# Shaping a nanobody against a bacterial luciferase-like domain-containing protein

The target is a bacterial luciferase-like domain-containing protein: MRFGIFYEHQLPRPWHEDSERQLIQDALDQVELADQLGIDYVWEVEHHFLEEYSHSSAPEVFLAACSQRTKNIRLGHGIILTAPHYNHPARTAERVAMLDLVSNGRVEFGSGESGSIAEMGGYHIDPPLKRPMWREGLEVALRCMTETPFPGYEGTYVSMPPRNVVPKPVQKPHPPLWVACSRRETILLAAQAGIGALTFAFIDPEEARTWVRDYEQTLADSCVPIGKAVNPQVACVTPMMLHRDERTAIARGLEGGNFFGYSLSHY

The starting nanobody, numbered sequentially along its chain, is: QLQLVESGGGLVQAGGSMRLSCAASGSIANYVMGWHRQAPGKQRELVAAIFGDKIHYDDSVKGRFTISRDNTKNTVYLQMNSLKVEDTAVYYCARIELGGSGKIYWGQGTQVTVSS

Computed backbone of the complex, before any changes:
């Protein structure tokens, strides 16, 4: 059974001068302890403008700091926003590759859309276009990571001339890919794209087995890989059970810091 | 509000043994529980942590200290054997919340004094 922890860097009010520094320093200490305890994954969110909810606007910086204090824990984007308005896809590729290099190949590359009006509005993202923007941004970033030279790209949201994009990741052809999933239909999207489903919905073990079956069926029947490798995994939010069957979860809640592992779906 | 109350501290000769207990006012079952210590003039340091069947010890106490828990009693234990003078400190129980806001809930501490 593999376990992950999830950081949003929530900071409830009231705030004082040292609140943010202490929040981040404590999180680094916790990730180090998680690694020492044999926890398998840390997942870092990307959010913008979401005050008490998240202070995690530069997840690659936090994960890079984690990489130097840990030996085994995998360093996951859970998730990074790949619409080009947040970052040019070449910048996304460069940052993910650098993180993979400084961590000696411990990166998990989760991507996603925002559901927040504050974030999309701040970056001038038209909400109906967020999914095609996510997909094009991700595809261009993956080509920047894997092609030498990158032959250029001309698309709806991205235009880029030919360039050699450096550095390249340790993990070949690229780090394992995941997508954020909030409902069952997006798990099937992950299967169709041949990438891991990183779910944030709490589901009971029997329903989770159904989602895993549907994921595996869709992967077998209609997968067109978005990347150059398939990552056939499902991570679920589930209650922690000591000495139990493989069940894992990523959770957020009012109990703050409740630990949930997540299970890999592949049998 | 969660309360953690340590007990079992006191004076012991070097080479001796002591058992600390930490009673929690709420559930500990799905949390990281830890023991920290703070010697005079030193920073508080992690001694041991337990999460389910996963355990971590500081290098200075490996093989001498054992952390354990009883979830039905909401109690965490630290068995300390082969005590050394440098083990003298206030020992704190903690509930460590990984992820989210990352809170640590501390006990009041119990003094352990190891005489030569």

Every structure and binding outcome here is computed rather than measured.

## CDR1 and CDR2

Q: Does N30D+K54Y+I55L make this nanobody a weaker binder of the target?

A: Yes, it is predicted to be weaker, so the starting design remains the current lead. In CDR2, Tyr54 extends its reach from target Leu37 to Phe3, Gly38 and Arg244, while Leu55 stays peripheral. CDR1's Asp30 loosens against target Met240, binder His56 loses its hydrogen bond to target Gln36, and binder Leu98 leaves target Ala34. No single substitution can be blamed.

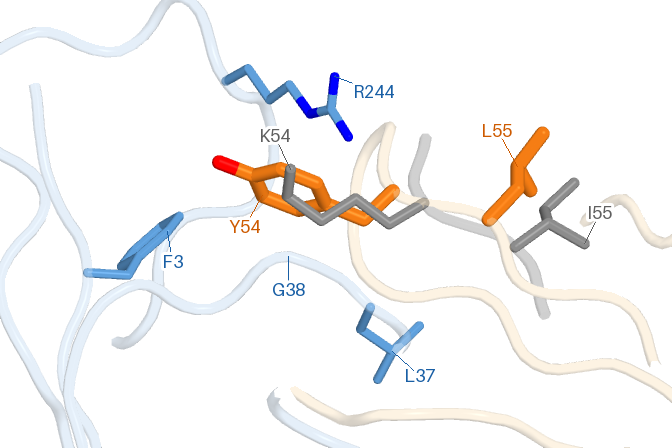
K54Y and I55L, with old side chains gray, new ones orange, and target Phe3, Leu37, Gly38 and Arg244 blue. Throughout, dashed lines are the polar contacts of just the one model drawn; the text counts only contacts that most of the models share.

Q: Judge the A29F variant: does binding to the target drop?

A: No, predicted binding holds steady. In CDR1, Ala29 grazes target Leu242, and the larger ring merely brushes Met240 and Met241 as well. It apparently finds no pocket, and alanine stays.

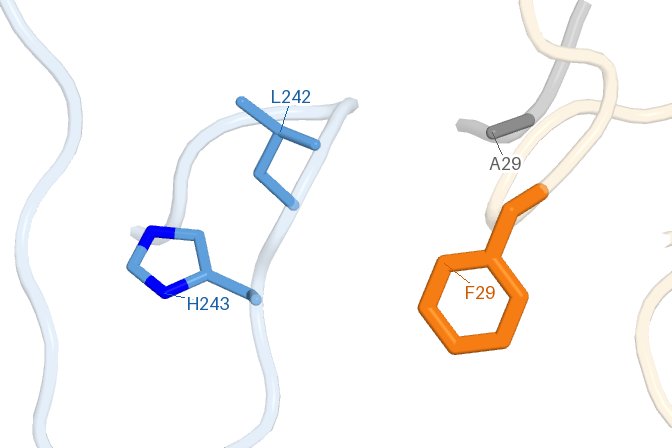
A29F beside target Leu242 and His243.

## CDR3 and the neighbouring loops

Q: Characterise the effect of G102H on binding.

A: Neutral: modelled binding is essentially unaltered, so glycine stays. This CDR3 position trades a backbone hydrogen bond to target Gln30 for one to the backbone of Leu23, plus packing against Tyr7, Leu23, Ala27 and Gln30. Other contacts form, but binder Leu98 leaves target Ala34, so gains and losses may cancel.

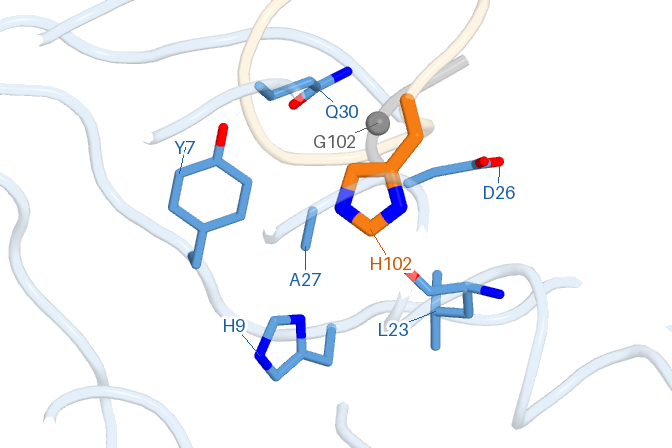
G102H among target Tyr7, Leu23, Ala27 and Gln30.

Q: Does N30G weaken the binder?

A: No, predicted binding is about the same, and the substitution is set aside. Asn30 rests against target Met240, whereas glycine only skims Met240 and Met241, suggesting that this CDR1 contact contributes little.

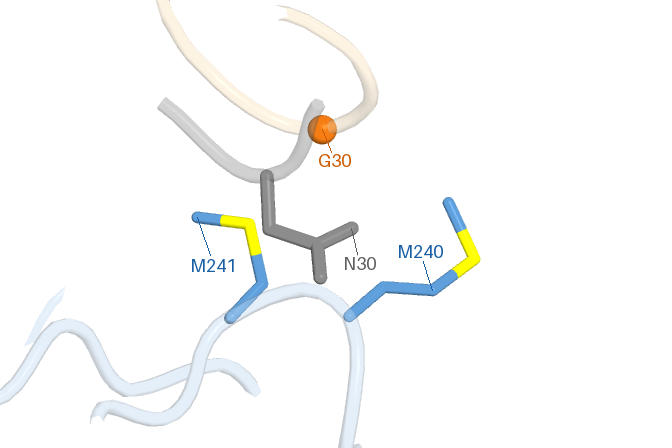
N30G near target Met240 and Met241.

Q: Judge G99N: does binding drop?

A: No, it holds steady in the model, and the current lead stands. This CDR3 residue's backbone hydrogen bond moves from target Tyr7 to Gln30, and binder Gly100 likewise switches from target Phe6 to Gln30. The loop seems able to find replacement partners.

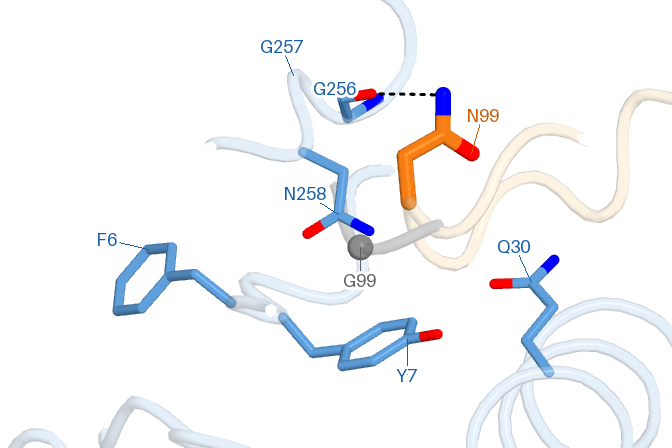
G99N with target Phe6, Tyr7 and Gln30.

Q: Characterise the effect of K54I+L98H+G99F.

A: Strongly unfavourable: predicted binding suffers badly, and the set is discarded. In the current lead, Lys54 lies against target Leu37, Leu98 nestles among target Ile5, Gln30 and Ala34, and Gly99 hydrogen-bonds to target Tyr7. The variant cannot be placed reliably. A polar histidine in a greasy site or a crowded loop could be responsible, but this round separates neither.

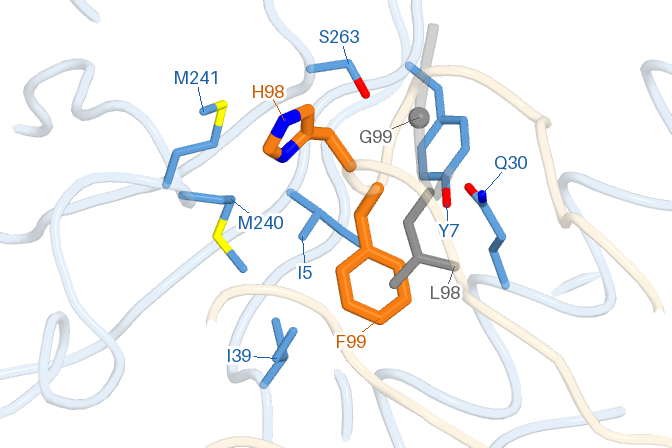
G99F and L98H with target Ile5, Tyr7, Gln30 and Ile39.

Q: Does G52N make this a weaker binder?

A: No, computed binding barely changes, and glycine stays. This CDR2 position swaps a glancing contact with target Leu242 for one with Phe3. As the pose shifts, binder His56 moves from target Leu37 to Leu33 and binder Phe51 takes up Leu37, apparently an even exchange.

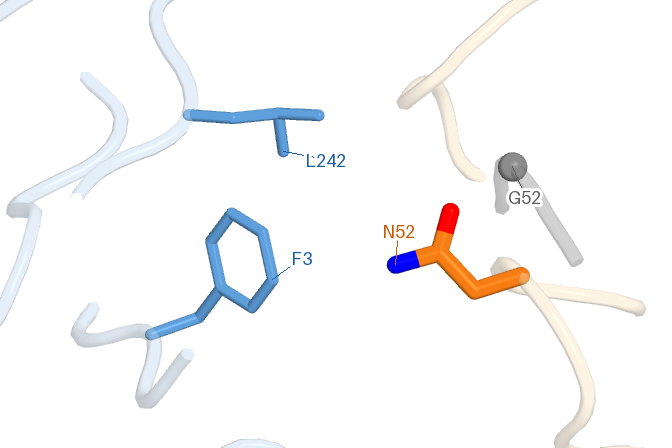
G52N with target Phe3 and Leu242.

Q: Judge the I104T variant: does binding drop?

A: No, predicted binding climbs, and this becomes the current lead. Neither residue at this CDR3 position touches the target consistently. The pose shifts and binder Ser101 meets target Gln10, yet contacts with target Gln36 and Ala34 are lost, and binder Glu97 nears the like-charged target Glu255. The contacts do not explain the gain.

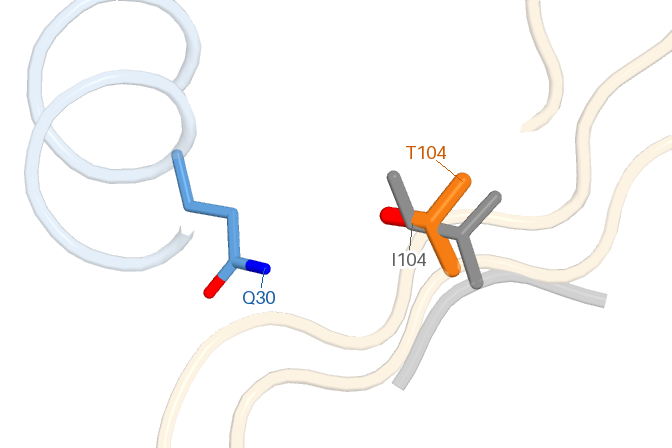
I104T shown with target Gln30.

Q: Characterise the effect of N30S.

A: Neutral: expected binding is much the same, so asparagine stays. Binder Asn30 now has no lasting contact, and serine only grazes target Met240. Binder Glu97 no longer sits near target Glu255, without evident benefit.

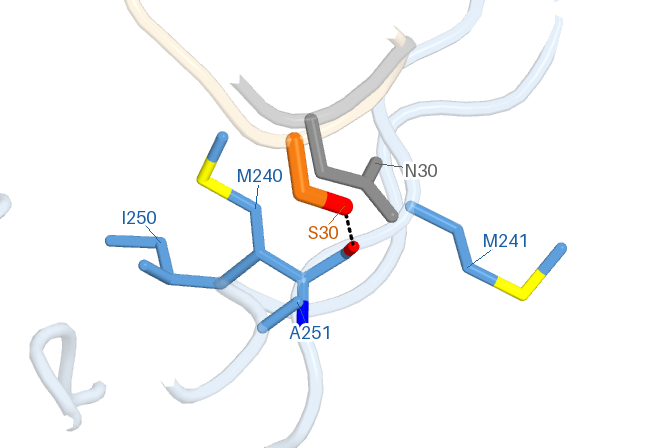
N30S near target Met240 and Met241.

## Around target Leu33 and Leu37

Q: Does L98M make the nanobody a weaker binder?

A: No, a stronger one by prediction, and it is carried forward. In CDR3, Leu98 touches target Ile5 and Gln30; methionine keeps both and adds Leu33, Ala34 and Tyr262. In the shifted pose, binder Leu46 and His56 replace Ile96 against target Leu33, and His56 regains its hydrogen bond to target Gln36. A longer, flexible, unbranched chain probably fills this largely hydrophobic site better.

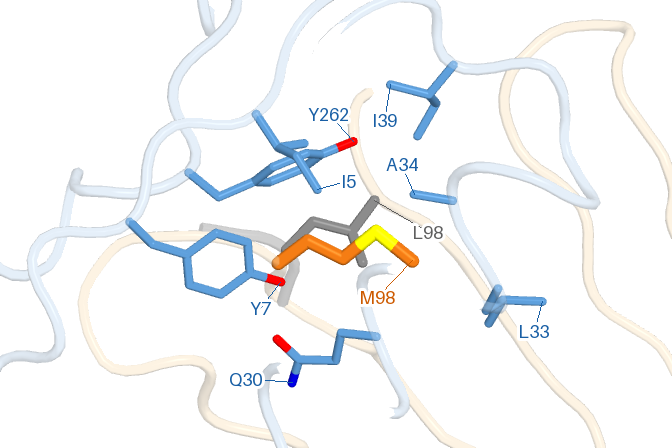
L98M among target Ile5, Gln30, Leu33, Ala34 and Tyr262.

Q: Judge K54R: does binding drop?

A: No, modelled binding holds steady, and lysine stays. Arginine keeps CDR2's contact with target Leu37, adding packing against Phe3, a hydrogen bond to the Gly38 backbone and a salt bridge with Asp40. The cost of stripping water from these charges may offset the gains.

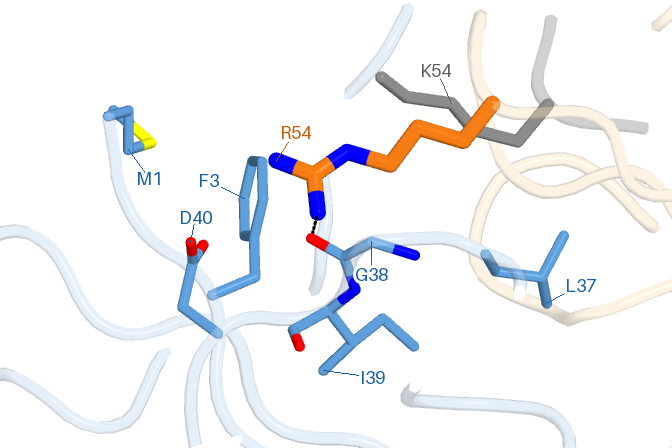
K54R with target Phe3, Leu37, Gly38 and Asp40.

Q: Characterise the effect of N30Y+E97V+M98N.

A: Very unfavourable: predicted binding falls sharply, and none is kept. Binder Tyr30 trades a hydrogen bond to target Pro239 for contact with Met240, while binder Val97 remains marginal. Of methionine's partners, Asn98 retains only target Ile5. The pose shifts, breaking hydrogen bonds to target Tyr7, Glu8 and Gln36. The short, polar Asn98 is a plausible but unproven cause.

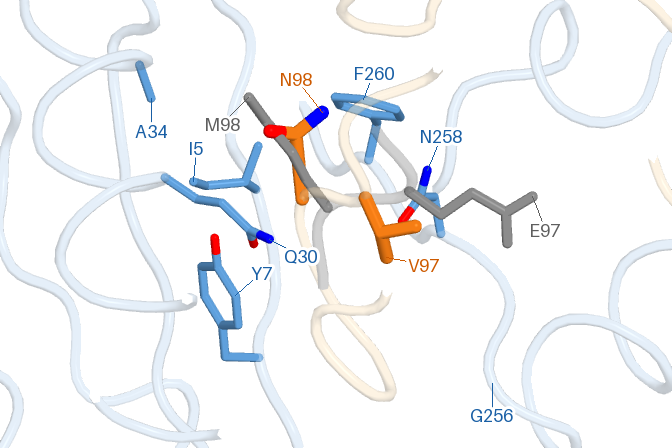
M98N and E97V with target Ile5, Tyr7, Gln30 and Ala34.

Q: Does M98I weaken the binder?

A: Yes, predicted binding is weaker, so methionine stays. Isoleucine reaches target Ile5 and Gln30 but misses Leu33, Ala34 and Tyr262. The pose shifts, taking binder Leu46, Ala49 and His56 off target Leu33 as binder Ile96 returns there. Hydrophobicity alone seems insufficient without the reach.

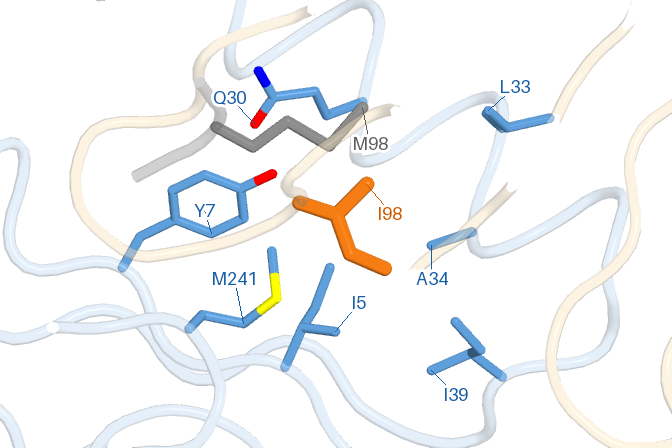
M98I among target Ile5, Gln30, Leu33 and Ala34.

## CDR3 around target Gln30

Q: Judge E97D+S101G+G102A: does binding drop?

A: No, computed binding climbs, and all three enter the current lead. Binder Ala102 gives up glycine's hydrogen bond to target Gln30 but settles against Asp26 and Ala27 on the same helix, a surface that may suit a small methyl group. The backbones of binder Asp97 and Gly99 now bond to target Gln30, while binder Gly101 eases off target Gln10. This round cannot apportion the credit.

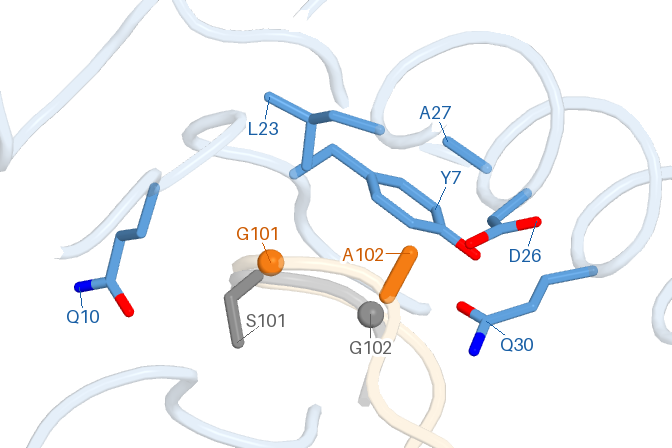
G102A and S101G with target Gln10, Asp26, Ala27 and Gln30.

Q: Characterise the effect of K103P.

A: Unfavourable: modelled binding suffers, and lysine stays. Binder Lys103 only brushes target Gln30, and proline makes no stable contact. However, the pose shifts: binder Leu46 and His56 leave target Leu33, and His56 loses its bond to target Gln36. Proline's constrained backbone may reshape CDR3 and unseat distant contacts.

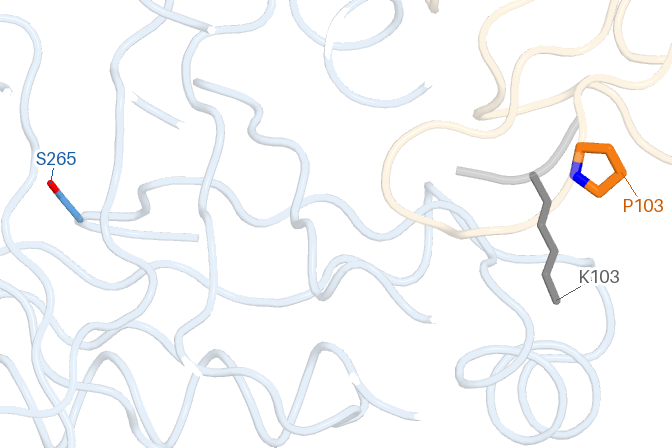
K103P shown with target Ser265.

Q: Does D97E make this a weaker binder?

A: No, predicted binding is practically unchanged, and aspartate stays. Either residue bonds to target Gln30 through its backbone, which may be why length matters little. This reversal suggests that the earlier gain comes from S101G, G102A or both.

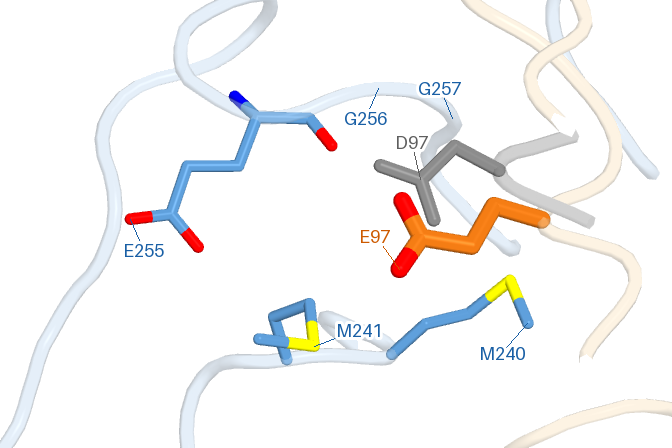
D97E with target Met240, Met241 and Glu255.

## Across the three CDRs

Q: Judge V32F+H56N+G99Y: does binding drop?

A: Yes, predicted binding drops steeply, and the set is rejected. In the current lead, Val32 touches target Leu37, His56 engages target Leu33, Gln36 and Leu37, and Gly99 hydrogen-bonds to target Tyr7 and Gln30. No dependable pose emerges for the variant, so crowding by the new rings and loss of histidine's contacts remain conjectures.

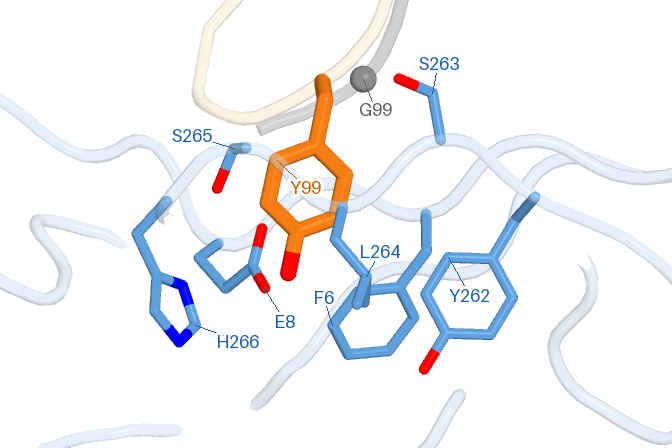
G99Y, laid onto the earlier design's pose, with target Phe6, Glu8, Tyr262 and Ser263.

## The whole interface

The best design carries E97D+L98M+S101G+G102A+I104T and is predicted to bind far better than the start, with a confidently modelled interface.

Its sequence is: QLQLVESGGGLVQAGGSMRLSCAASGSIANYVMGWHRQAPGKQRELVAAIFGDKIHYDDSVKGRFTISRDNTKNTVYLQMNSLKVEDTAVYYCARIDMGGGAKTYWGQGTQVTVSS

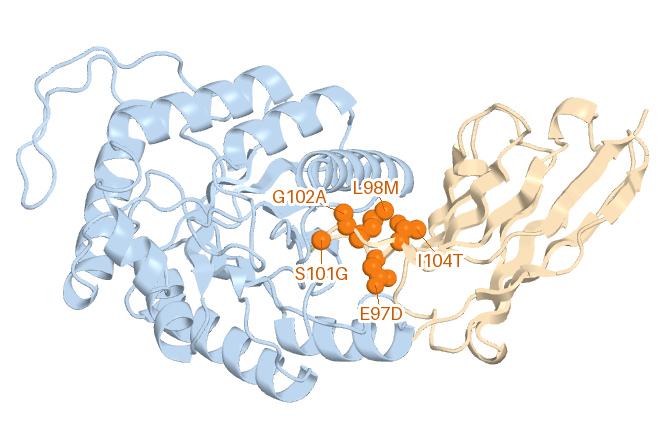
The final complex, with the target pale blue, the binder pale orange and side chains that differ from the start as orange spheres.

The predictions favour a binder that covers the target helix from Asp26 to Leu37. At binder position 98, long, flexible, hydrophobic methionine outperforms leucine and isoleucine, reaching target Ile5, Gln30, Leu33 and Ala34. The binder's nonpolar Val32, Ala49 and framework Leu46 cover target Leu33 and Leu37, while its His56 combines packing with a hydrogen bond to target Gln36.

In CDR3, the favoured design uses small residues. Gly99 and Gly100 offer backbone hydrogen bonds to the target's Phe6 to Gln10 stretch, Gly101 and Ala102 appear to help as a pair, and threonine beats isoleucine at 104 without steady contact. Single substitutions at binder positions 29, 30, 52 and 54 bring no clear predicted gain, even when they add contacts.

The predictions argue against shorter, branched residues at 98 and proline at 103. Polar residues at 98 and aromatic ones at 99 also look risky, although they appear only alongside other substitutions.